# Substitutions in a nanobody directed at a Methanobrevibacter metal-binding protein

The surface covered by the nanobody consisted of an exposed β-strand and two neighbouring helices of a metal-binding protein from Methanobrevibacter. All structures and outcomes were derived by computation, not by experiment.

Target sequence: MCDKIALVSCSGLSPLGLVVRAASVELALENENIVAACITEYSAQPNNCSPILDDAKIVTITGCTDDCASVILNDKDVNAIKNISADAIVKAYDLNPLDAVRLDDDGEKAVEILKKYILKELENI

Starting nanobody (VHH) sequence: DVQLVESGGGLVQPGGSLRLSCAASESIDDDYEMAWYRQGPGEQRELVAVILEDGSIRYADSVKGRFTISRDNAKNMVYLLMSNLRPEDTAVYYCNRLGLSPWGQGTQVTVSS

Residues were numbered sequentially along each chain, without an antibody scheme. In the starting design, CDR3 paired with the strand at target N83 and S85, while all three CDRs touched the helical face bearing target A92, Y93, Y117, K120 and E121. Each variant was made from the best nanobody so far, termed the template.

## The helical face and the adjoining strand

Variant 1 combined L52S, E53D, R97M and L98Y. Binder L52 had rested on target A92 and Y93, and L98 on target I89 and A92, while E53 and R97 formed salt bridges with target K120 and E121, respectively. The variant was a far poorer predicted binder. It could not be placed reliably on the target, so the cost of disturbing both packing and charge pairing could only be surmised.

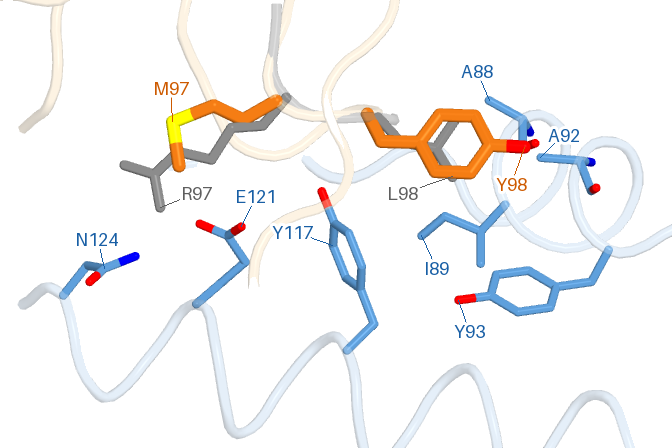
L98Y and R97M are laid onto the template's pose near target I89, A92, Y117 and E121, with old side chains gray, new ones orange and target residues blue. Each close-up shows one of several predicted models, with close polar atoms joined by dashes; the text follows the consensus of the predictions, so the two can differ.

Variant 2 carried E33P, E53D, R58N and L100A. Both glutamates had paired with target K120, R58 had hydrogen-bonded to the backbone of target A92, and L100 had lain against target K82. Predicted binding was essentially unchanged, and the template was kept. P33 packed against target Y117, D53 paired with target K116, N58 kept the backbone bond, and A100 made little contact. Binder D29 and D31 took over the pairing with target K120, which may have offset the losses.

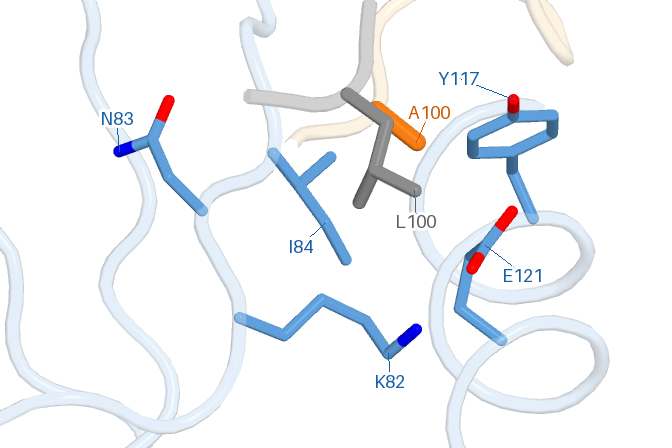
L100A is shown with target K82, N83, Y117 and E121.

In variant 3, the substitutions were Y32N, L52Y, R58M and P102L. Binder Y32 and R58 had hydrogen-bonded to target N124 and A92, respectively, L52 had covered target A92 and Y93, and P102 had grazed target N83. A poorer predicted binder resulted. Its position on the target was uncertain, leaving no contacts to explain the decline.

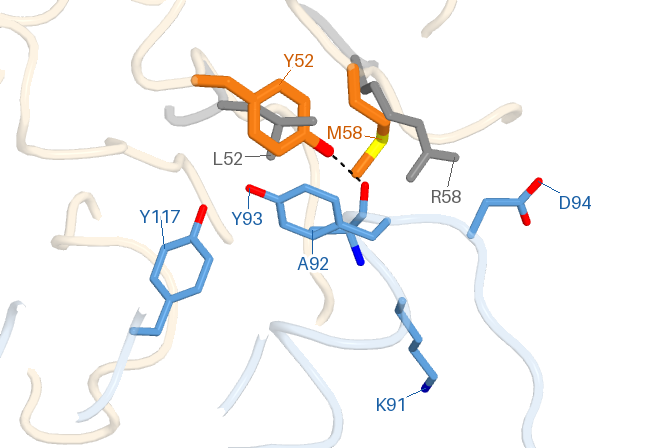
L52Y and R58M appear beside target K91, A92, Y93 and D94.

Variant 4 contained S101I alone. The serine had hydrogen-bonded to the backbone of target N83 through both its own backbone and its hydroxyl. This was a better predicted binder and became the template. I101 preserved the backbone pairing and packed against target D67, N83 and S85. Elsewhere, binder L47 met target A92, while E33 lost its salt bridge to target K120 and L100 left target K82. Isoleucine is β-branched, suits an extended backbone and buries more surface than serine, which probably outweighed the lost hydroxyl bond.

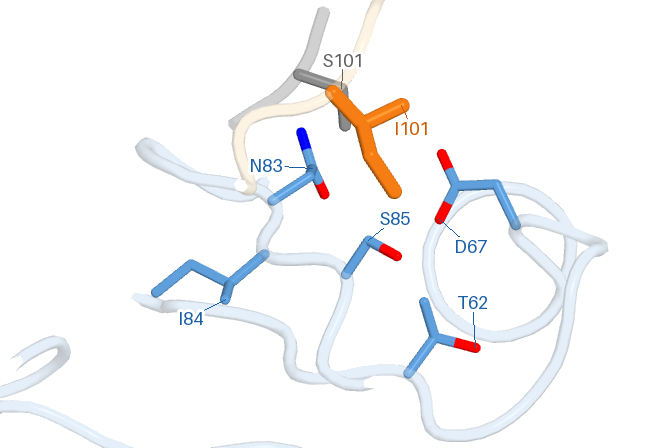
S101I is shown with target D67, N83, I84 and S85.

## CDR3 and the flanking loops

Variant 5 introduced E33F, R58E, L98W and G99Y. Binder E33 had hydrogen-bonded to target Y93, and in this template R58 formed a salt bridge with target D94. L98 had contacted target I89 and A92, and G99 had paired with the backbone of target S85. The combination was a much poorer predicted binder, with no dependable placement. Crowding by the aromatic rings and repulsion between binder E58 and target D94 were both plausible causes.

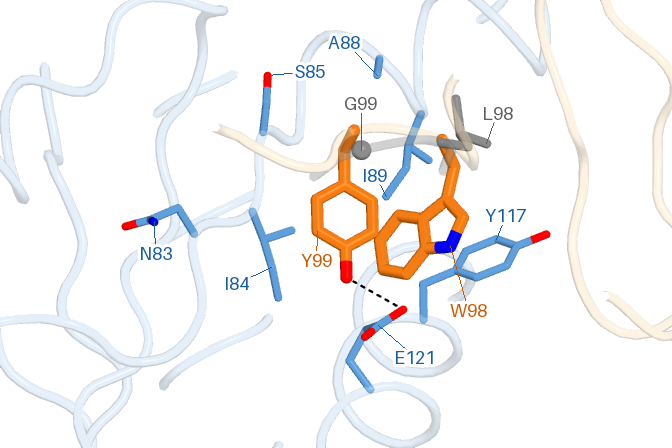
G99Y and L98W are drawn with target S85, A88, I89 and Y117.

E33Y, G99W, L100Y and I101Q made up variant 6. Binder G99 and I101 had held the target strand through backbone hydrogen bonds, E33 had bonded to target Y93, and L100 had made only glancing contacts. It proved a poorer predicted binder. The nanobody shifted, and although all three new aromatic residues found packing partners, the backbone bonds at positions 99 and 101 disappeared, as did the salt bridge from R97 to target E121. Added bulk apparently could not replace strand pairing.

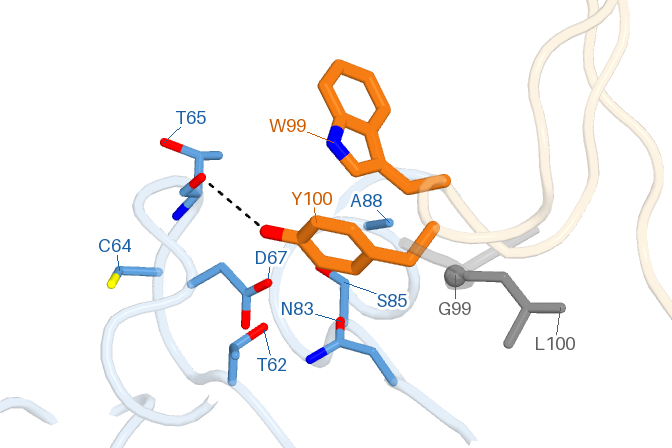
L100Y and G99W are shown near target N83, S85 and A88.

Variant 7 comprised Y32G, L52M and L100F. Of the residues replaced, L52 had packed against target Y93, whereas Y32 and L100 had only brushed the target. Predicted binding was far poorer, and no trustworthy arrangement of the complex emerged. The modest contacts at stake did not explain so large a decline.

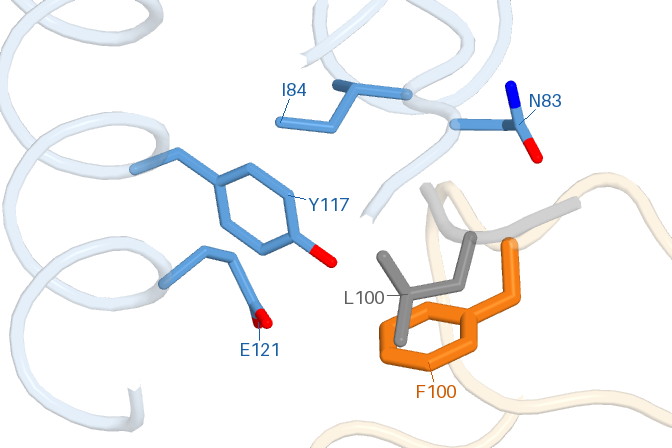
L100F appears with target N83, I84, Y117 and E121.

Variant 8 joined D31S, L52I, R58G and L100G. The backbone of binder D31 had bonded to target K120, L52 had touched target Y93, R58 had engaged target K91, A92 and D94, and L100 had been loosely involved. This was a far poorer predicted binder. It sat differently on the target, with I52 still against target Y93 but little contact from S31 or either glycine. Losing the arginine's bonds and adding backbone flexibility may both have contributed.

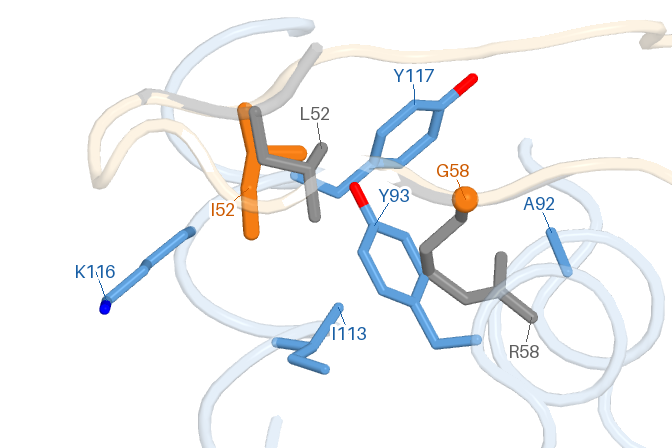
R58G and L52I are shown near target A92, Y93 and Y117, with the template laid onto the variant's pose.

In variant 9, Y32F and L52F accompanied L98K and G99D. Binder Y32 had skimmed target K120 and N124, the leucines had covered target I89, A92 and Y93, and G99 had paired with target S85. The result was a much poorer predicted binder whose position remained unresolved. Charges at 98 and 99 would have faced a largely nonpolar patch, where shedding their bound water was probably costly.

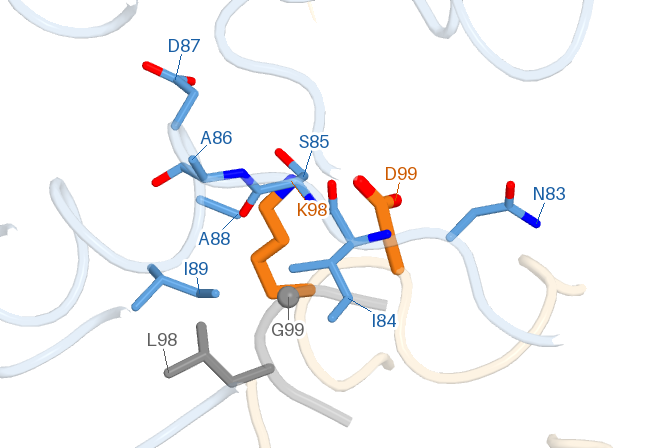
L98K and G99D are laid onto the template's pose beside target S85, D87, A88 and I89.

Variant 10 carried only G99R, at the glycine whose backbone bonded to target S85. It was a far poorer predicted binder and had no reliable placement. Since this substitution sufficed alone, the space beside the strand seemed unable to accept a long, charged side chain.

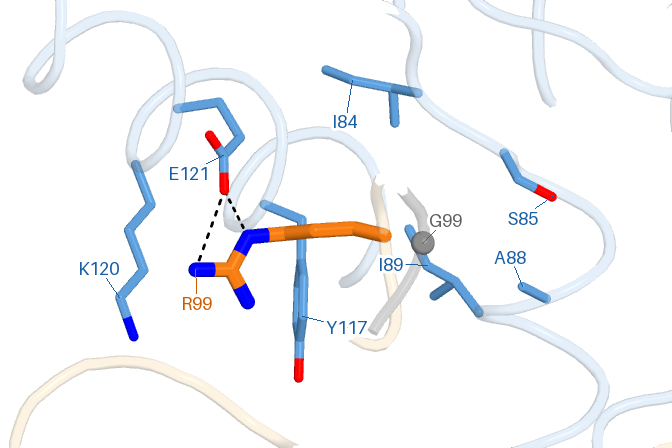
G99R is drawn among target S85, I89, Y117 and E121.

Variant 11 combined E53D, R58N and I101G. Binder E53 and R58 had formed salt bridges with target K120 and D94, respectively, and I101 had lain across the target strand. The variant was a poorer predicted binder. D53 paired with target K116 and K120, and N58 bonded to target A92, but G101 lost both the packing and the backbone bond to target N83. E53D and R58N had been tolerated within variant 2, making the missing isoleucine the likeliest cause, though it was not isolated.

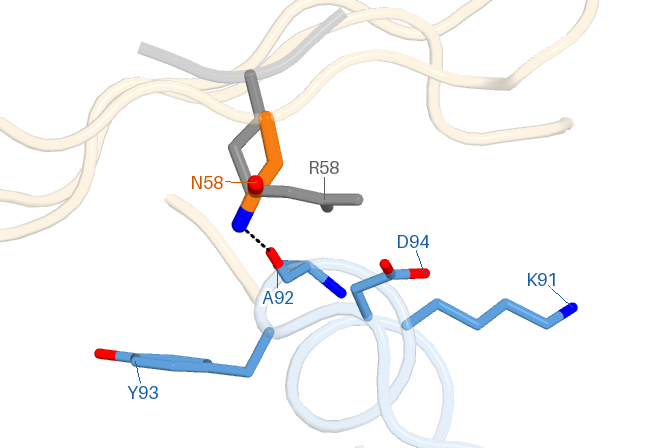
R58N is shown with target K91, A92, Y93 and D94.

## The charged rim and the helix–strand junction

Variant 12 contained the single substitution Y32D, at a tyrosine in marginal contact with target K120 and N124. It was neither a better nor a poorer predicted binder and was not retained. D32 made no persistent contact, suggesting that the ring had contributed little in this template.

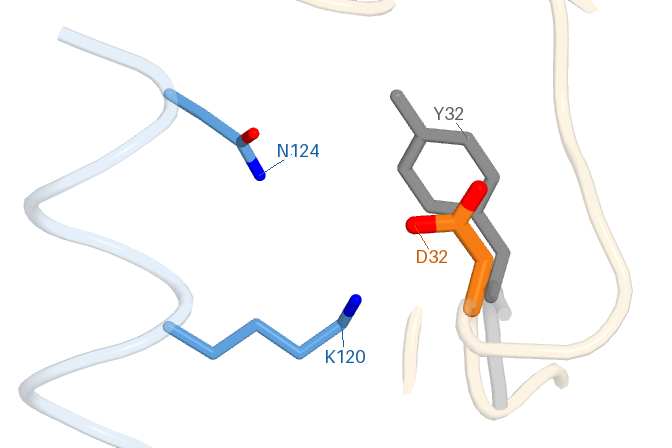
Y32D appears beside target K120 and N124.

Variant 13 brought together I28L, Y32D, V50W and G99A. Binder I28 had lacked a stable contact, Y32 had been peripheral, V50 had touched target A92, and G99 had paired with target S85. A better predicted binder resulted, and all four substitutions entered the template. A99 kept the strand bond, packed against target I89 and Y117, and took over from binder L98 a backbone bond to that tyrosine. W50 both packed against target A92 and hydrogen-bonded to its backbone, and D32 paired with target K120. L28 remained unengaged, and R58 lost target D94. A methyl group may have filled a space too tight for larger side chains, but the gain could not be assigned to one substitution.

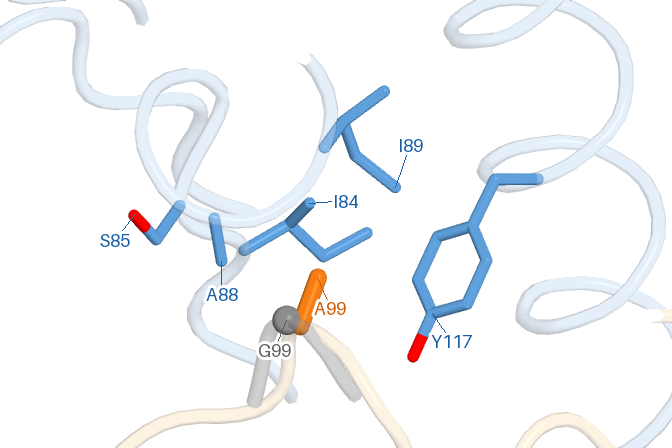
G99A is shown with target S85, A88, I89 and Y117.

L52W, R58E and A99D defined variant 14. Binder L52 had rested on target Y93, R58 now only grazed that helix, and A99 had sat against target I89 and Y117. This was a far poorer predicted binder, for which no credible complex was obtained. As in variant 9, a carboxylate at 99 probably suited its nonpolar surroundings badly.

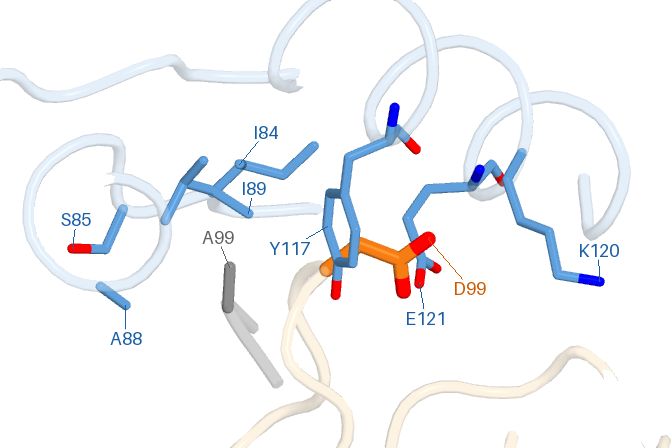
A99D is laid onto the template's pose among target S85, I89, Y117 and E121.

Variant 15 carried D32Y, R97N, L100M and I101S. Binder D32 and R97 had formed salt bridges with target K120 and E121, respectively, while L100 had leaned on target E121, and I101 on target D67 and N83. Predicted binding was much poorer. Y32 and N97 each hydrogen-bonded to target E121, M100 made only light contact, and S101 held target N83 but no longer reached target D67. The loss of charge pairs together with thinner packing offered a likely explanation.

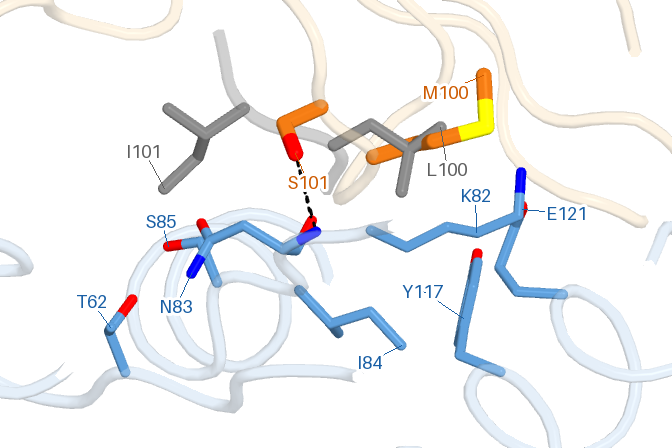
I101S and L100M are drawn with target K82, N83, S85 and E121.

In variant 16, the substitutions were D29S, E33I, E53D and A99G. Binder D29 had brushed target K120, E33 had hydrogen-bonded to target Y93, E53 had paired with target K116, and A99 had contacted target I89 and Y117. It was a poorer predicted binder. S29 had no lasting contact, while I33 packed against target Y93 and D53 hydrogen-bonded to it. G99 kept the strand bond but lost the packing. This fitted a useful role for the alanine methyl, although the reduced negative charge could also have mattered.

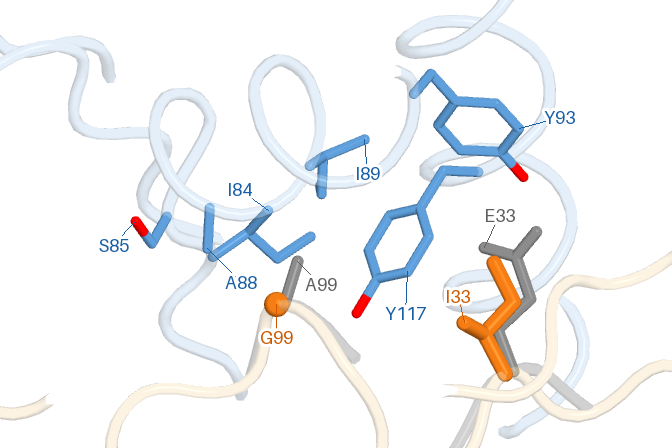
A99G and E33I appear with target S85, I89, Y93 and Y117.

Variant 17 contained L98V alone, at a leucine that had packed against target A92. It was a comparable predicted binder, and the template stood. The shorter valine only skimmed target A88, I89, A92 and Y117, so the leucine's reach appeared dispensable here.

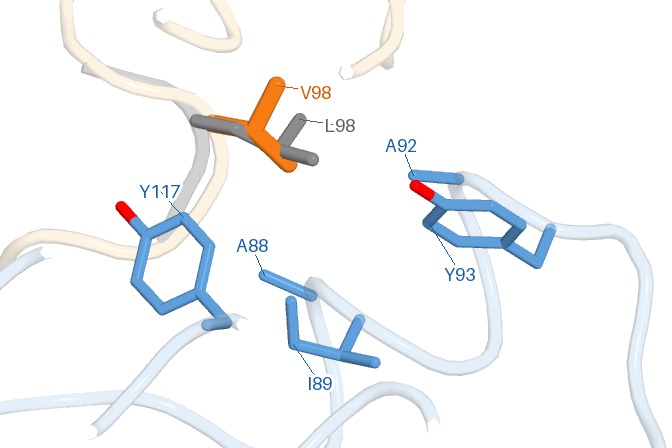
L98V is shown among target A88, I89, A92 and Y117.

Variant 18 combined M34L, L98V and P102S. Binder M34 had made no stable target contact, L98 had touched target A92, and P102 had grazed target N83. This was a better predicted binder, and all three substitutions were kept. V98 packed against target Y117 and binder I101 gained target I84, but neither L34 nor S102 engaged the target steadily. Because L98V alone had been neutral, the other substitutions may have helped indirectly by adjusting the loops.

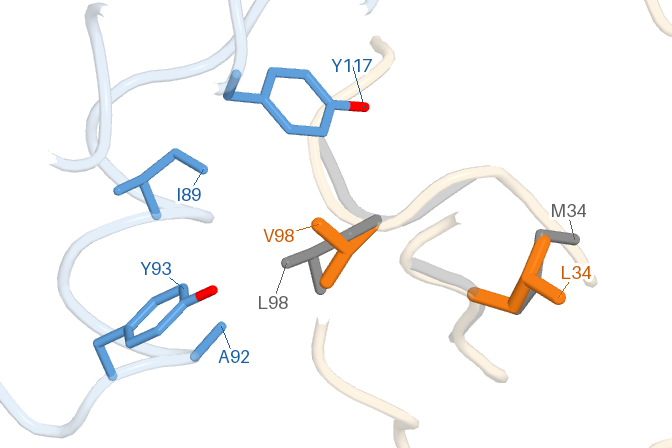
L98V and M34L are drawn with target I89, A92, Y93 and Y117.

## The interface as a whole

Variant 18 was the best design overall and a far better predicted binder than the starting nanobody, although its interface was modelled with only moderate confidence. It carried I28L, Y32D, M34L, V50W, L98V, G99A, S101I and P102S.

Final sequence: DVQLVESGGGLVQPGGSLRLSCAASESLDDDDELAWYRQGPGEQRELVAWILEDGSIRYADSVKGRFTISRDNAKNMVYLLMSNLRPEDTAVYYCNRVALISWGQGTQVTVSS

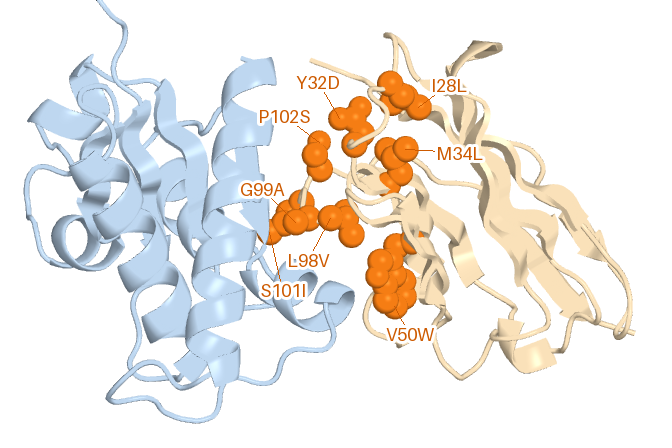
The whole final complex is shown with the target pale blue, the binder pale orange and side chains that differ from the start as orange spheres.

The predictions favored a CDR3 whose backbone paired with target N83 and S85. Isoleucine at binder position 101, lying across that strand, was the only gain shown in isolation. Position 99 suited a small residue, with alanine reaching target I89 and Y117, and position 98 accepted leucine or valine.

Around this core, the favored design placed binder L47, W50 and L52 over target K91, A92 and Y93, with binder E33 hydrogen-bonded to the tyrosine. Aspartates at binder positions 29, 31 and 32 surrounded target K120, while binder R97 and D1 paired with target E121 and K82, respectively. The individual value of these contacts was not established.

The predictions disfavored bulky or charged residues at binder positions 98 and 99, glycine or polar residues at 101, and replacement of L52 or R97, although most of this evidence came from combined substitutions. Overall, they favored compact nonpolar side chains along an intact strand pairing, bordered by complementary charges.